The binder covers a mixed surface on its target, a DUF402 domain-containing protein from Actinomycetes: strands bearing aromatic and charged side chains, bordered by loops rich in arginine, aspartate and glutamate. It is a nanobody (VHH), and all three of its binding loops, CDR1 to CDR3, meet this surface.

Target sequence: MSDRRWRPGETVVERFHRPDGSIGQIHPLRVLEDDGRVLLAWLPAGTPIVGSRLADGRLMRDAPLEQRFRIPRVPVADSWHGASTLRRIPEDEWSSVWWFFDLEGRFKNWYVNLEIPLGRTPGAVDRIDGVLDVVVERDGSWRWDDEDEAEAALEVGRLTLDQFDRLRAEGERIGALAERGAYPFDGTGTDFRPDAGWPAPELPAELSPRSGGGSAPARR

Starting nanobody: EVQLVESGGGVVQPGGSLRLSCAASGFIESILIAYWYRQAAGIERELIASITNGGSTDYVDSVKGRFTISRDNSENTMYLQMNSLRAEDTGLYYCAALILLVDDEIDLYWGQGTLVTVSS

Folding the sequences together gives this model.
Amino acid sequence: MSDRRWRPGETVVERFHRPDGSIGQIHPLRVLEDDGRVLLAWLPAGTPIVGSRLADGRLMRDAPLEQRFRIPRVPVADSWHGASTLRRIPEDEWSSVWWFFDLEGRFKNWYVNLEIPLGRTPGAVDRIDGVLDVVVERDGSWRWDDEDEAEAALEVGRLTLDQFDRLRAEGERIGALAERGAYPFDGTGTDFRPDAGWPAPELPAELSPRSGGGSAPARR
Amino acid sequence: EVQLVESGGGVVQPGGSLRLSCAASGFIESILIAYWYRQAAGIERELIASITNGGSTDYVDSVKGRFTISRDNSENTMYLQMNSLRAEDTGLYYCAALILLVDDEIDLYWGQGTLVTVSS
């Protein structure tokens, strides 16, 4: 597990797990570097992904907060509509750092997804989405995002208190790095351009939701 | 549902000014990055300005010094102050926003556009 190492140019998937054992979103990534502990990878805007809907057919964003953690979720075909992202995904840290690039390829800011690492399998890195997030700006200022959502997750049992405390501590560690301008917030990666010879990553066919079952249309 | 609505377009003389607004509505945790694009007739849509949640801005050279992007995070609204307008600024102006939705979903939204005409 800890010795799995991917080569530059390979496709791997990031799988986001829920506490009930189900898999939420799945994002195919183009490997840039991997030392077996830290994966650095790329997800361009427009890349097909596996997204989520509530089992009642609504998009997650269309449901009130209290319902999102109570109604089961189902996988759907979707696209990564956000900005292209460079991602740093360490096996031993409860966060991944995403560099956001606009549609013109210019670096904007960092989004830090707080996550519980679950290790690797051949072709996949597995994380539990921790609900808490941090946004880091170019000048090193930072803020929590969605703290009320994380508290709701704790109340309904999606996170244990120990998990919540550890995720919060990880966010504070990230904030301290940002304030000092320390890696990864030191300008490394902010001029990244994808290799023209690397095609966009593709979902493996066995992971794509089946269309014969009436899958929902992809979102733009 | 999240919607972006532009306003403030119109007809103006060369050298004049306009202020465009773009209001976001729906279940929004935050607007991570906001953009203004413009599209002149027969030309591909171009990014002209952007602003991050923390206020960092970028502009294309053709508008730098004349246009100012700004945002009010408490109202989920962004603005484009356009000064010293020129005939070549004529076009349809779109706002776009990379939005963090409640439940950690991130998506890009577009407005419908507002027309700016600079006529001599």
């Amino acid at each position: 597990m800890s010795d799995r190492r991917w080569r530059p140019g390979e496709t791997v998937v990031e799988r986001f797990h829920r506490p009930d054992g189900s898999i939420g979103q799945i994002h195919p990534l183009r490997v840039l570097e991997d030392d077996g502990r830290v994966l650095l990878a790329w997800l361009p805007a427009g890349t097909p992904i596996v997204g989520s809907r509530l089992a009642d057919g609504r998009l997650m964003r269309d449901a009130p907060l209290e319902q999102r953690f109570r109604i089961p979720r189902v996988p759907v075909a979707d696209s990564w509509h956000g900005a292209s992202t460079l991602r740093r995904i360490p096996e031993d840290e409860w966060s991944s750092v995403w560099w956001f690039f606009d549609l013109e390829g210019r670096f904007k800011n960092w989004y830090v997804n707080l996550e519980i690492p679950l290790g690797r399998t051949p072709g996949a890195v597995d994380r539990i989405d921790g609900v808490l997030d941090v946004v880091v700006e170019r000048d090193g200022s930072w803020r929590w995002d969605d703290e009320d959502e994380a508290e709701a997750a704790l109340e309904v049992g999606r996170l244990t208190l120990d998990q919540f405390d550890r995720l919060r501590a990880e966010g504070e560690r990230i904030g301290a790095l940002a304030e000092r301008g320390a890696y990864p917030f030191d300008g490394t990666g902010t001029d990244f351009r994808p290799d023209a010879g690397w095609p966009a990553p593709e979902l493996p066919a066995e992971l794509s939701p089946r269309s014969g079952g009436g899958s929902a249309p992809a979102r733009r | 549902e999240v919607q972006l609505v532009e306003s403030g377009g119109g007809v103006v003389q060369p050298g004049g000014s306009l202020r465009l607004s773009c209001a976001a509505s729906g279940f929004i945790e935050s607007i991570l990055i906001a953009y203004w694009y413009r599209q002149a007739a027969g030309i591909e849509r171009e990014l002209i300005a952007s602003i991050t949640n923390g206020g960092s801005t970028d502009y294309v050279d053709s508008v730098k010094g004349r246009f100012t992007i700004s945002r009010d995070n408490s109202e989920n609204t962004m603005y484009l102050q356009m000064n010293s307008l020129r005939a070549e600024d004529t076009g349809l102006y779109y706002c776009a926003a990379l939005i963090l939705l409640v439940d950690d979903e991130i998506d890009l939204y577009w407005g419908q556009g507002t027309l700016v005409t600079v006529s001599s």

Numbering runs sequentially along each chain and follows no antibody scheme. The structures here are models, and every effect on binding is computed from them, not measured. Each round makes substitutions in the template, the best design so far, and is compared with it.

## Round 1: Ser30 and Asp107

The substitutions are Ser30→Asn/Asp107→Ser. In the starting nanobody, Ser30 of CDR1 hydrogen-bonds to target Asp145, while Asp107 of CDR3 forms a salt bridge with target Arg61 and rests against target His81. Predicted binding is much weaker, and the template stays. The variant cannot be placed reliably on the target. Losing the salt bridge may contribute, but this round does not separate the two changes.

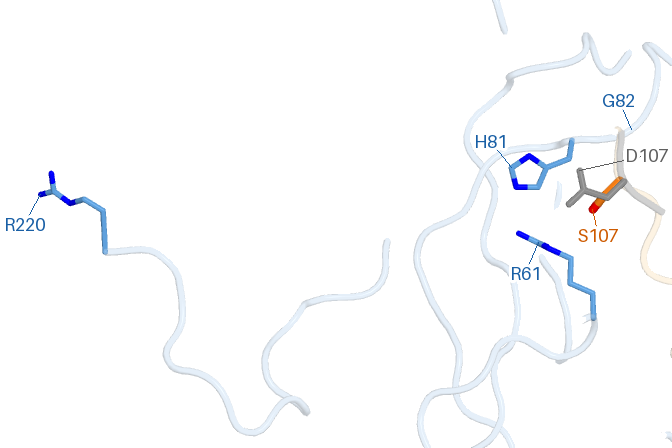
Asp107→Ser near target Arg61, His81 and Gly82, with the old side chain in gray, the new one in orange and target residues in blue. These views use one predicted model apiece and draw its polar contacts as dashes; only those that persist from model to model count as bonds in the text.

## Round 2: Leu98

Leu98→Ile alters a CDR3 residue that lies against target Gly82 and Phe100. It is strongly disfavored by the calculation and is dropped. No dependable binding orientation emerges. Isoleucine is as large as leucine but branches closer to the backbone, so shape probably matters here as well as hydrophobicity.

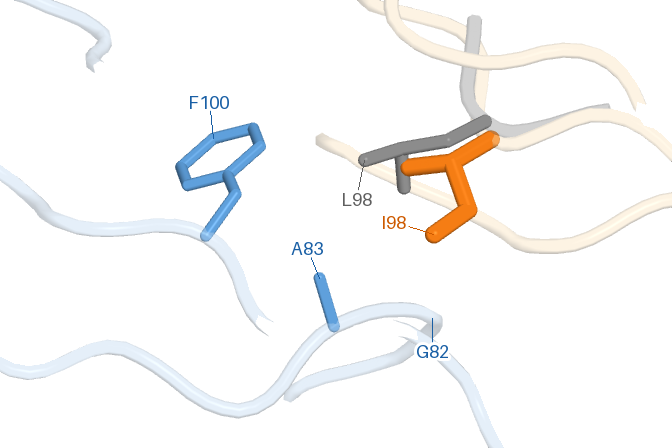
Leu98→Ile beside target Gly82, Ala83 and Phe100.

## Round 3: Glu29 and Asn53

This round makes Glu29→Asp/Asn53→Ser. Glu29 in CDR1 hydrogen-bonds to the backbone of target Asp146, close to the like charges of target Asp145 and Asp148. Asn53 in CDR2 hydrogen-bonds to target Arg143. Predicted binding is improved, and both substitutions enter the template. Binder Asp29 forms a salt bridge with target Arg68, though it still has acidic neighbors, and binder Ser53 hydrogen-bonds to target Glu137. Either change could account for the gain.

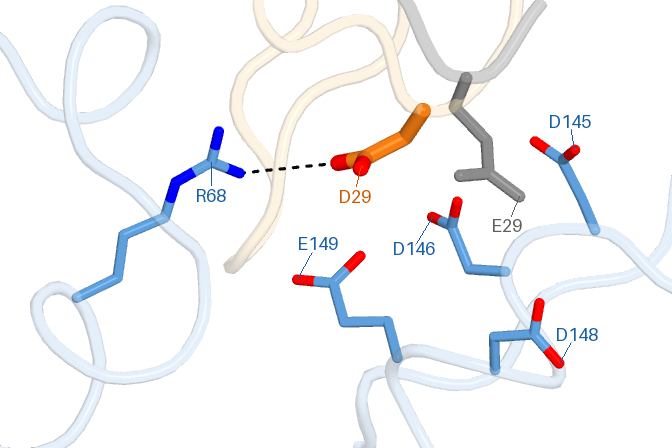
Glu29→Asp among target Arg68, Asp145, Asp146, Asp148 and Glu149.

## Round 4: Ser50 and Ser56

Both substitutions in Ser50→Asp/Ser56→Thr fall in CDR2, where Ser50 hydrogen-bonds to target Lys108 and Ser56 only grazes target Glu137 and Arg138. The predicted effect is positive, and the pair is carried forward. Binder Asp50 forms salt bridges with target Arg106 and Lys108, which plausibly outweigh repulsion from target Asp102. Binder Thr56 gains a hydrogen bond to target Glu137 as binder Ser53 loses its own. Farther off, the backbone of binder Phe27 bonds to target Arg68, and binder Asp103 pairs with target Arg18.

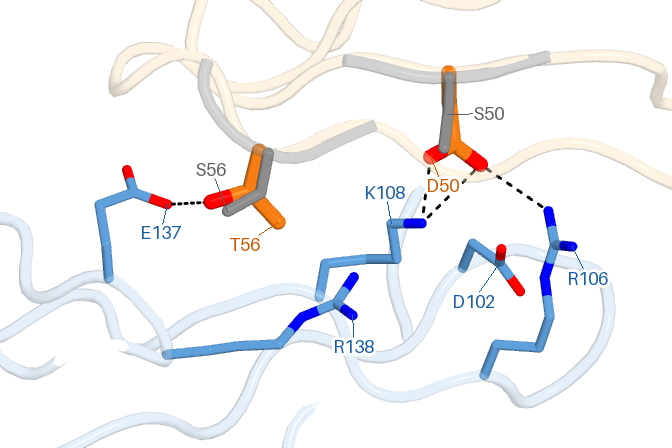
Ser50→Asp/Ser56→Thr with target Asp102, Arg106, Lys108, Glu137 and Arg138.

## Round 5: Thr56

Thr56→Ser restores the earlier residue at a position now hydrogen-bonded to target Glu137. Predicted binding is reduced, so threonine stays. Serine again hardly reaches the target, and some CDR1 and CDR3 contacts lapse. Threonine therefore contributes in its own right, perhaps because its methyl group holds the hydroxyl toward the carboxylate.

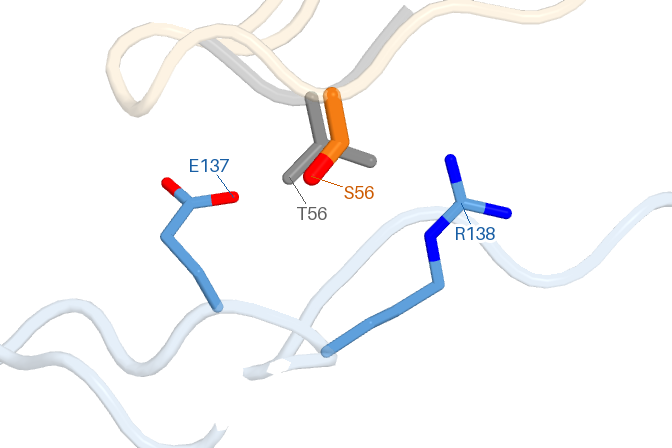
Thr56→Ser next to target Glu137 and Arg138.

## Round 6: Phe27 and Ile33

Phe27→Ser/Ile33→Asp makes two hydrophobic CDR1 residues polar. Phe27 lies along target Asp62, Ala63 and Pro64, and Ile33 against target Phe100 and Lys108. The pair is expected to reduce affinity sharply and is set aside. The nanobody docks differently, with Ser27 making no lasting contact and Asp33 pairing with target Arg5. Nonpolar contact at one or both positions probably helps hold the original orientation.

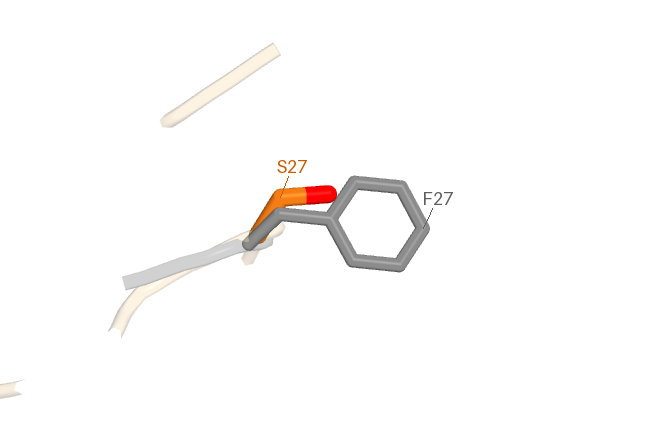
Phe27→Ser, with the previous binder laid onto the new pose and no target residue near enough to draw.

## Round 7: Asp50 and Asp58

Asp50→Gln/Asp58→Ser neutralizes two CDR2 acids. In the template both form salt bridges with target Lys108, while Asp50 also reaches target Arg106 and Asp58 reaches target Arg138. The predicted effect is strongly negative, and both aspartates remain. The model settles on no trustworthy arrangement. This basic patch seems to need opposing charge, although the share of each aspartate is unresolved.

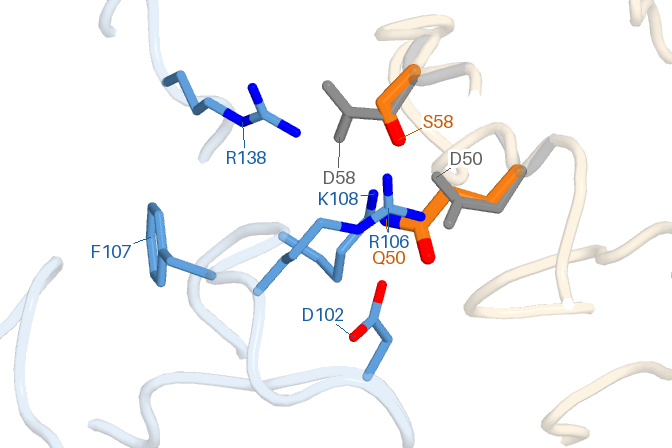
Asp50→Gln/Asp58→Ser laid onto the template's pose, near target Asp102, Arg106, Lys108 and Arg138.

## Round 8: Ser30

Ser30→Asn now comes alone, replacing the hydroxyl that bonds to target Asp145. Predicted binding is weaker, and serine is retained. Asparagine bonds to the same partner, so the local contact does not explain the result, but the binder loses contacts with target Leu65, Arg68 and Arg73. The larger side chain may nudge the loops. The steeper drop in round 1 hints that Asp107→Ser carries its own cost, though the templates differ.

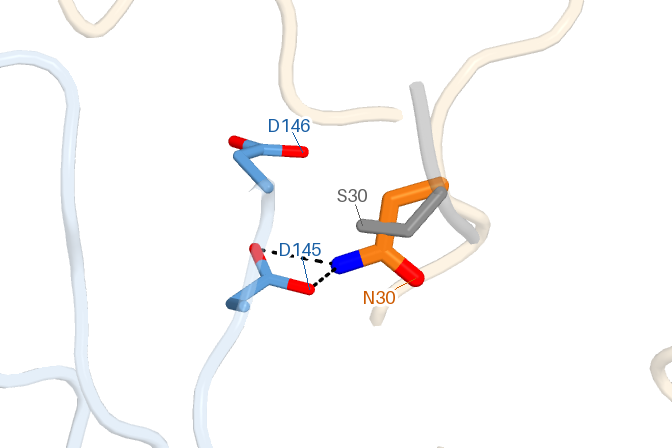
Ser30→Asn beside target Asp145 and Asp146.

## Round 9: Ser53

Ser53→Gly removes a side chain that, in the current template, hydrogen-bonds to target Arg143. The calculation disfavors it, and the template stands. Glycine scarcely meets the target, and binder Thr52 and Thr56 lose their respective contacts with target Asn109 and Glu137. The missing hydroxyl and a more flexible backbone may together loosen CDR2.

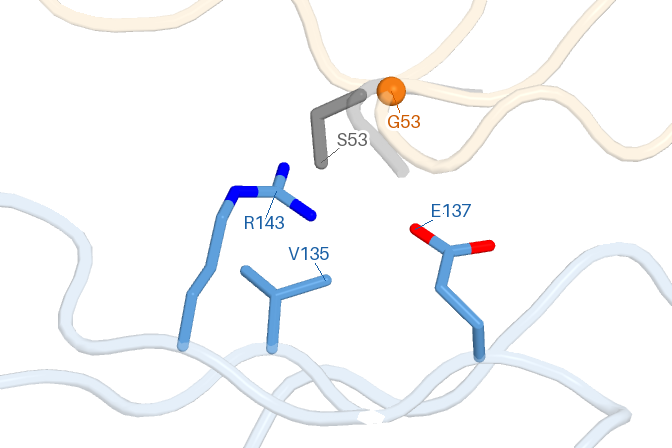
Ser53→Gly near target Val135, Glu137 and Arg143.

## Round 10: Asp29

Asp29→Ala removes a charge that now sits against target Asp146 and Glu149 and near target Asp145. Predicted binding is essentially unchanged, so the template keeps aspartate. Alanine only brushes the acidic loop. Relief from repulsion may offset the lost contact, or the position may simply contribute little.

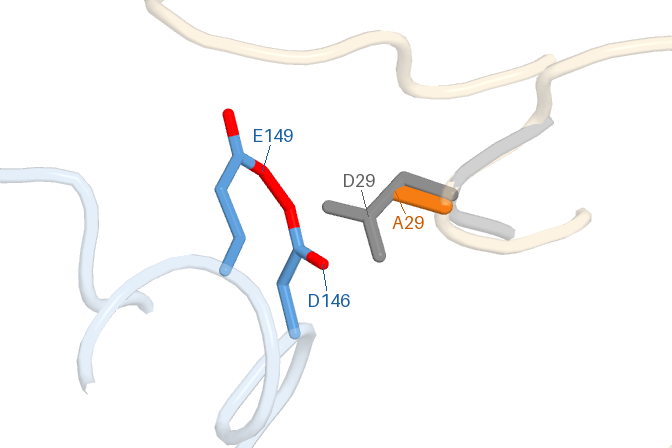
Asp29→Ala facing target Asp146 and Glu149.

## Round 11: Asp29 and Asp50

Asp29→Tyr/Asp50→Asn replaces the binder acid beside target Asp146 and Glu149, along with the one bridging target Arg106 and Lys108. Predicted binding is greatly reduced, and neither substitution is kept. The variant's placement is too uncertain to assign contacts. Lost charge at position 50 would fit round 7, but the bulky tyrosine could also be responsible.

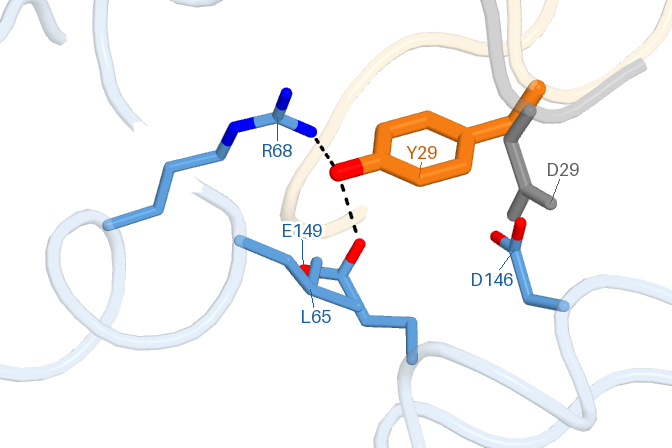
Asp29→Tyr with target Leu65, Arg68, Asp146 and Glu149.

## Round 12: Tyr35 and Ser53

Next comes Tyr35→Leu/Ser53→Phe. Tyr35 in CDR1 has only marginal contact with target Gly82 and Asp102, while binder Ser53 hydrogen-bonds to target Arg143. The predicted effect is negative, leaving the template as it is. Leucine finds no consistent partner, and phenylalanine leans on target Arg143 without the hydrogen bond. Binder Asp103 also loses its salt bridge to target Arg18. A preference for a small polar residue at position 53 would fit round 9, but the leucine may share the cost.

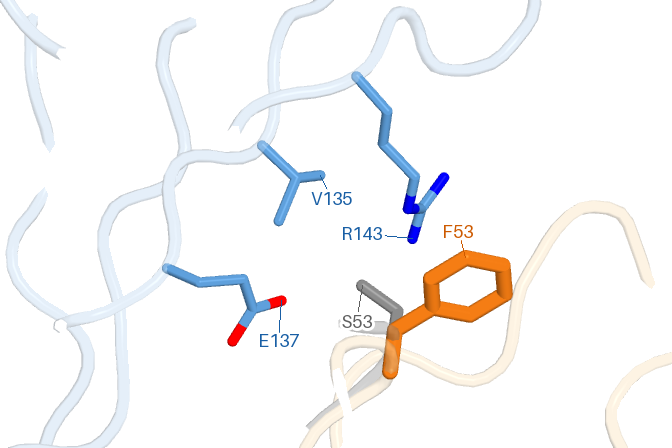
Ser53→Phe near target Val135, Glu137 and Arg143.

## Round 13: Phe27 and Ser30

Phe27→Gln/Ser30→Arg changes the CDR1 ring that covers target Asp62, Ala63 and Pro64, and the serine bonded to target Asp145. The calculation strongly disfavors the pair, which is discarded. Glutamine touches target Arg61 instead. The new arginine forms a salt bridge with target Asp145 but approaches the like charge of target Arg143, and binder Val102 loses hydrophobic contacts. Loss of the ring, or bulk and repulsion at position 30, may outweigh the added bridge.

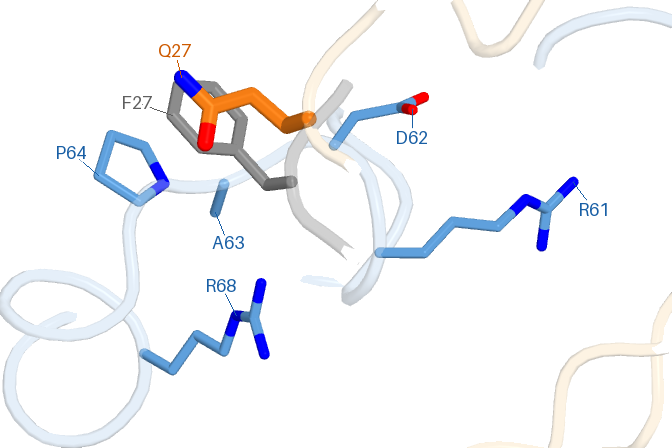
Phe27→Gln along target Arg61, Asp62, Ala63, Pro64 and Arg68.

## Round 14: Glu105

Glu105→Pro replaces a CDR3 acid that touches target Met60 and lies near the like charge of target Asp78. The substitution is expected to enhance affinity and joins the template. Proline nestles against target Leu59 and Asp78, and its backbone accepts a hydrogen bond from target Arg61. Binder Ile99 and Leu100 gain contacts with target Arg61 and Phe100, respectively, although binder Phe27 and Ser30 lose hydrogen bonds. Less repulsion and a stiffer loop are plausible reasons for the gain.

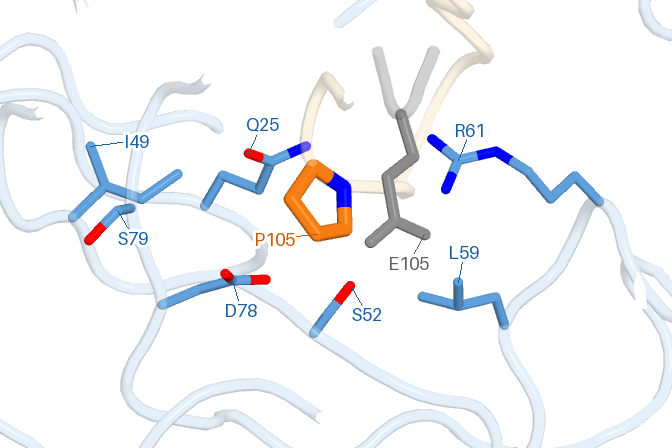
Glu105→Pro among target Ile49, Leu59, Arg61, Asp78 and Ser79.

## Round 15: Ile106

Ile106→Ser puts a small polar residue where CDR3 rests on target Trp80 and Phe100. Predicted binding is about the same, and isoleucine stays. Serine still touches target Trp80 and hydrogen-bonds both to it and to the backbone of target His81, while binder Asp103 loses a salt bridge to target Arg158. The new polar contacts seem to roughly balance what is given up.

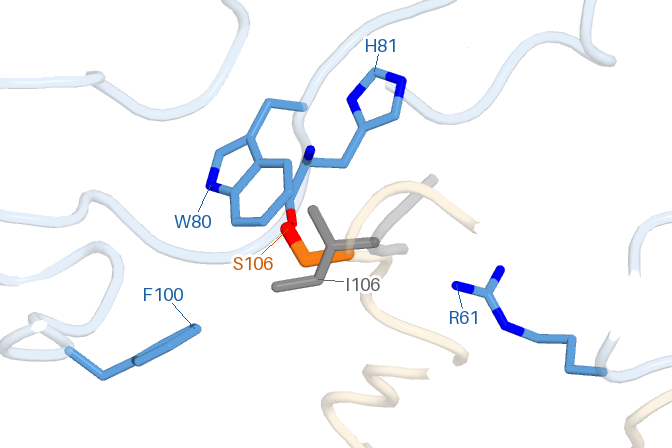
Ile106→Ser beside target Arg61, Trp80, His81 and Phe100.

## What the predictions favor

The best design overall carries Glu29→Asp/Ser50→Asp/Asn53→Ser/Ser56→Thr/Glu105→Pro. Its predicted binding is much stronger than that of the starting nanobody, and its interface is modeled with confidence.

Final nanobody: EVQLVESGGGVVQPGGSLRLSCAASGFIDSILIAYWYRQAAGIERELIADITSGGTTDYVDSVKGRFTISRDNSENTMYLQMNSLRAEDTGLYYCAALILLVDDPIDLYWGQGTLVTVSS

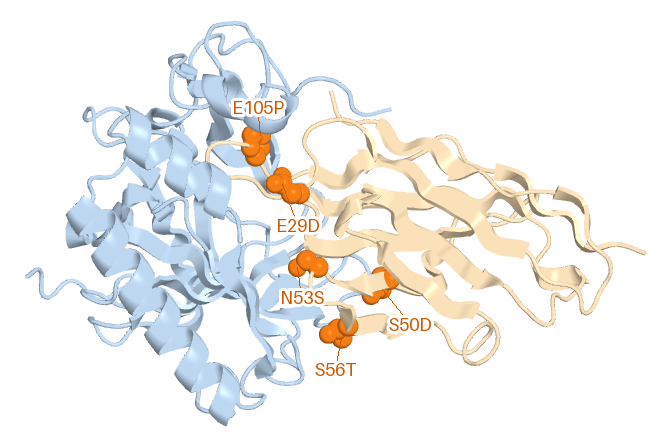
The final complex, with the target in pale blue, the binder in pale orange and the side chains that differ from the start as orange spheres.

The predictions favor hydrophobic side chains over target Phe100 and Tyr111, a patch covered by binder Leu32, Leu98, Leu100 and Ile106. At position 98 even isoleucine is disfavored, whereas position 106 tolerates a hydrogen-bonding serine. In CDR2 they favor acids at 50 and 58, facing target Lys108 and Arg138, although that evidence comes from paired substitutions. Serine suits position 53, and threonine at 56 reaches target Glu137.

In CDR3, proline is preferred to glutamate at 105, beside target Asp78. Binder Asp103, Asp104 and Asp107 pair with target arginines, though none is varied alone. In CDR1, the favored designs keep phenylalanine at 27, serine at 30 and isoleucine at 33, while position 29 accepts aspartate or alanine.

The calculations argue against neutralizing the CDR2 acids, making the hydrophobic CDR1 residues polar, enlarging position 30 or placing glycine at 53.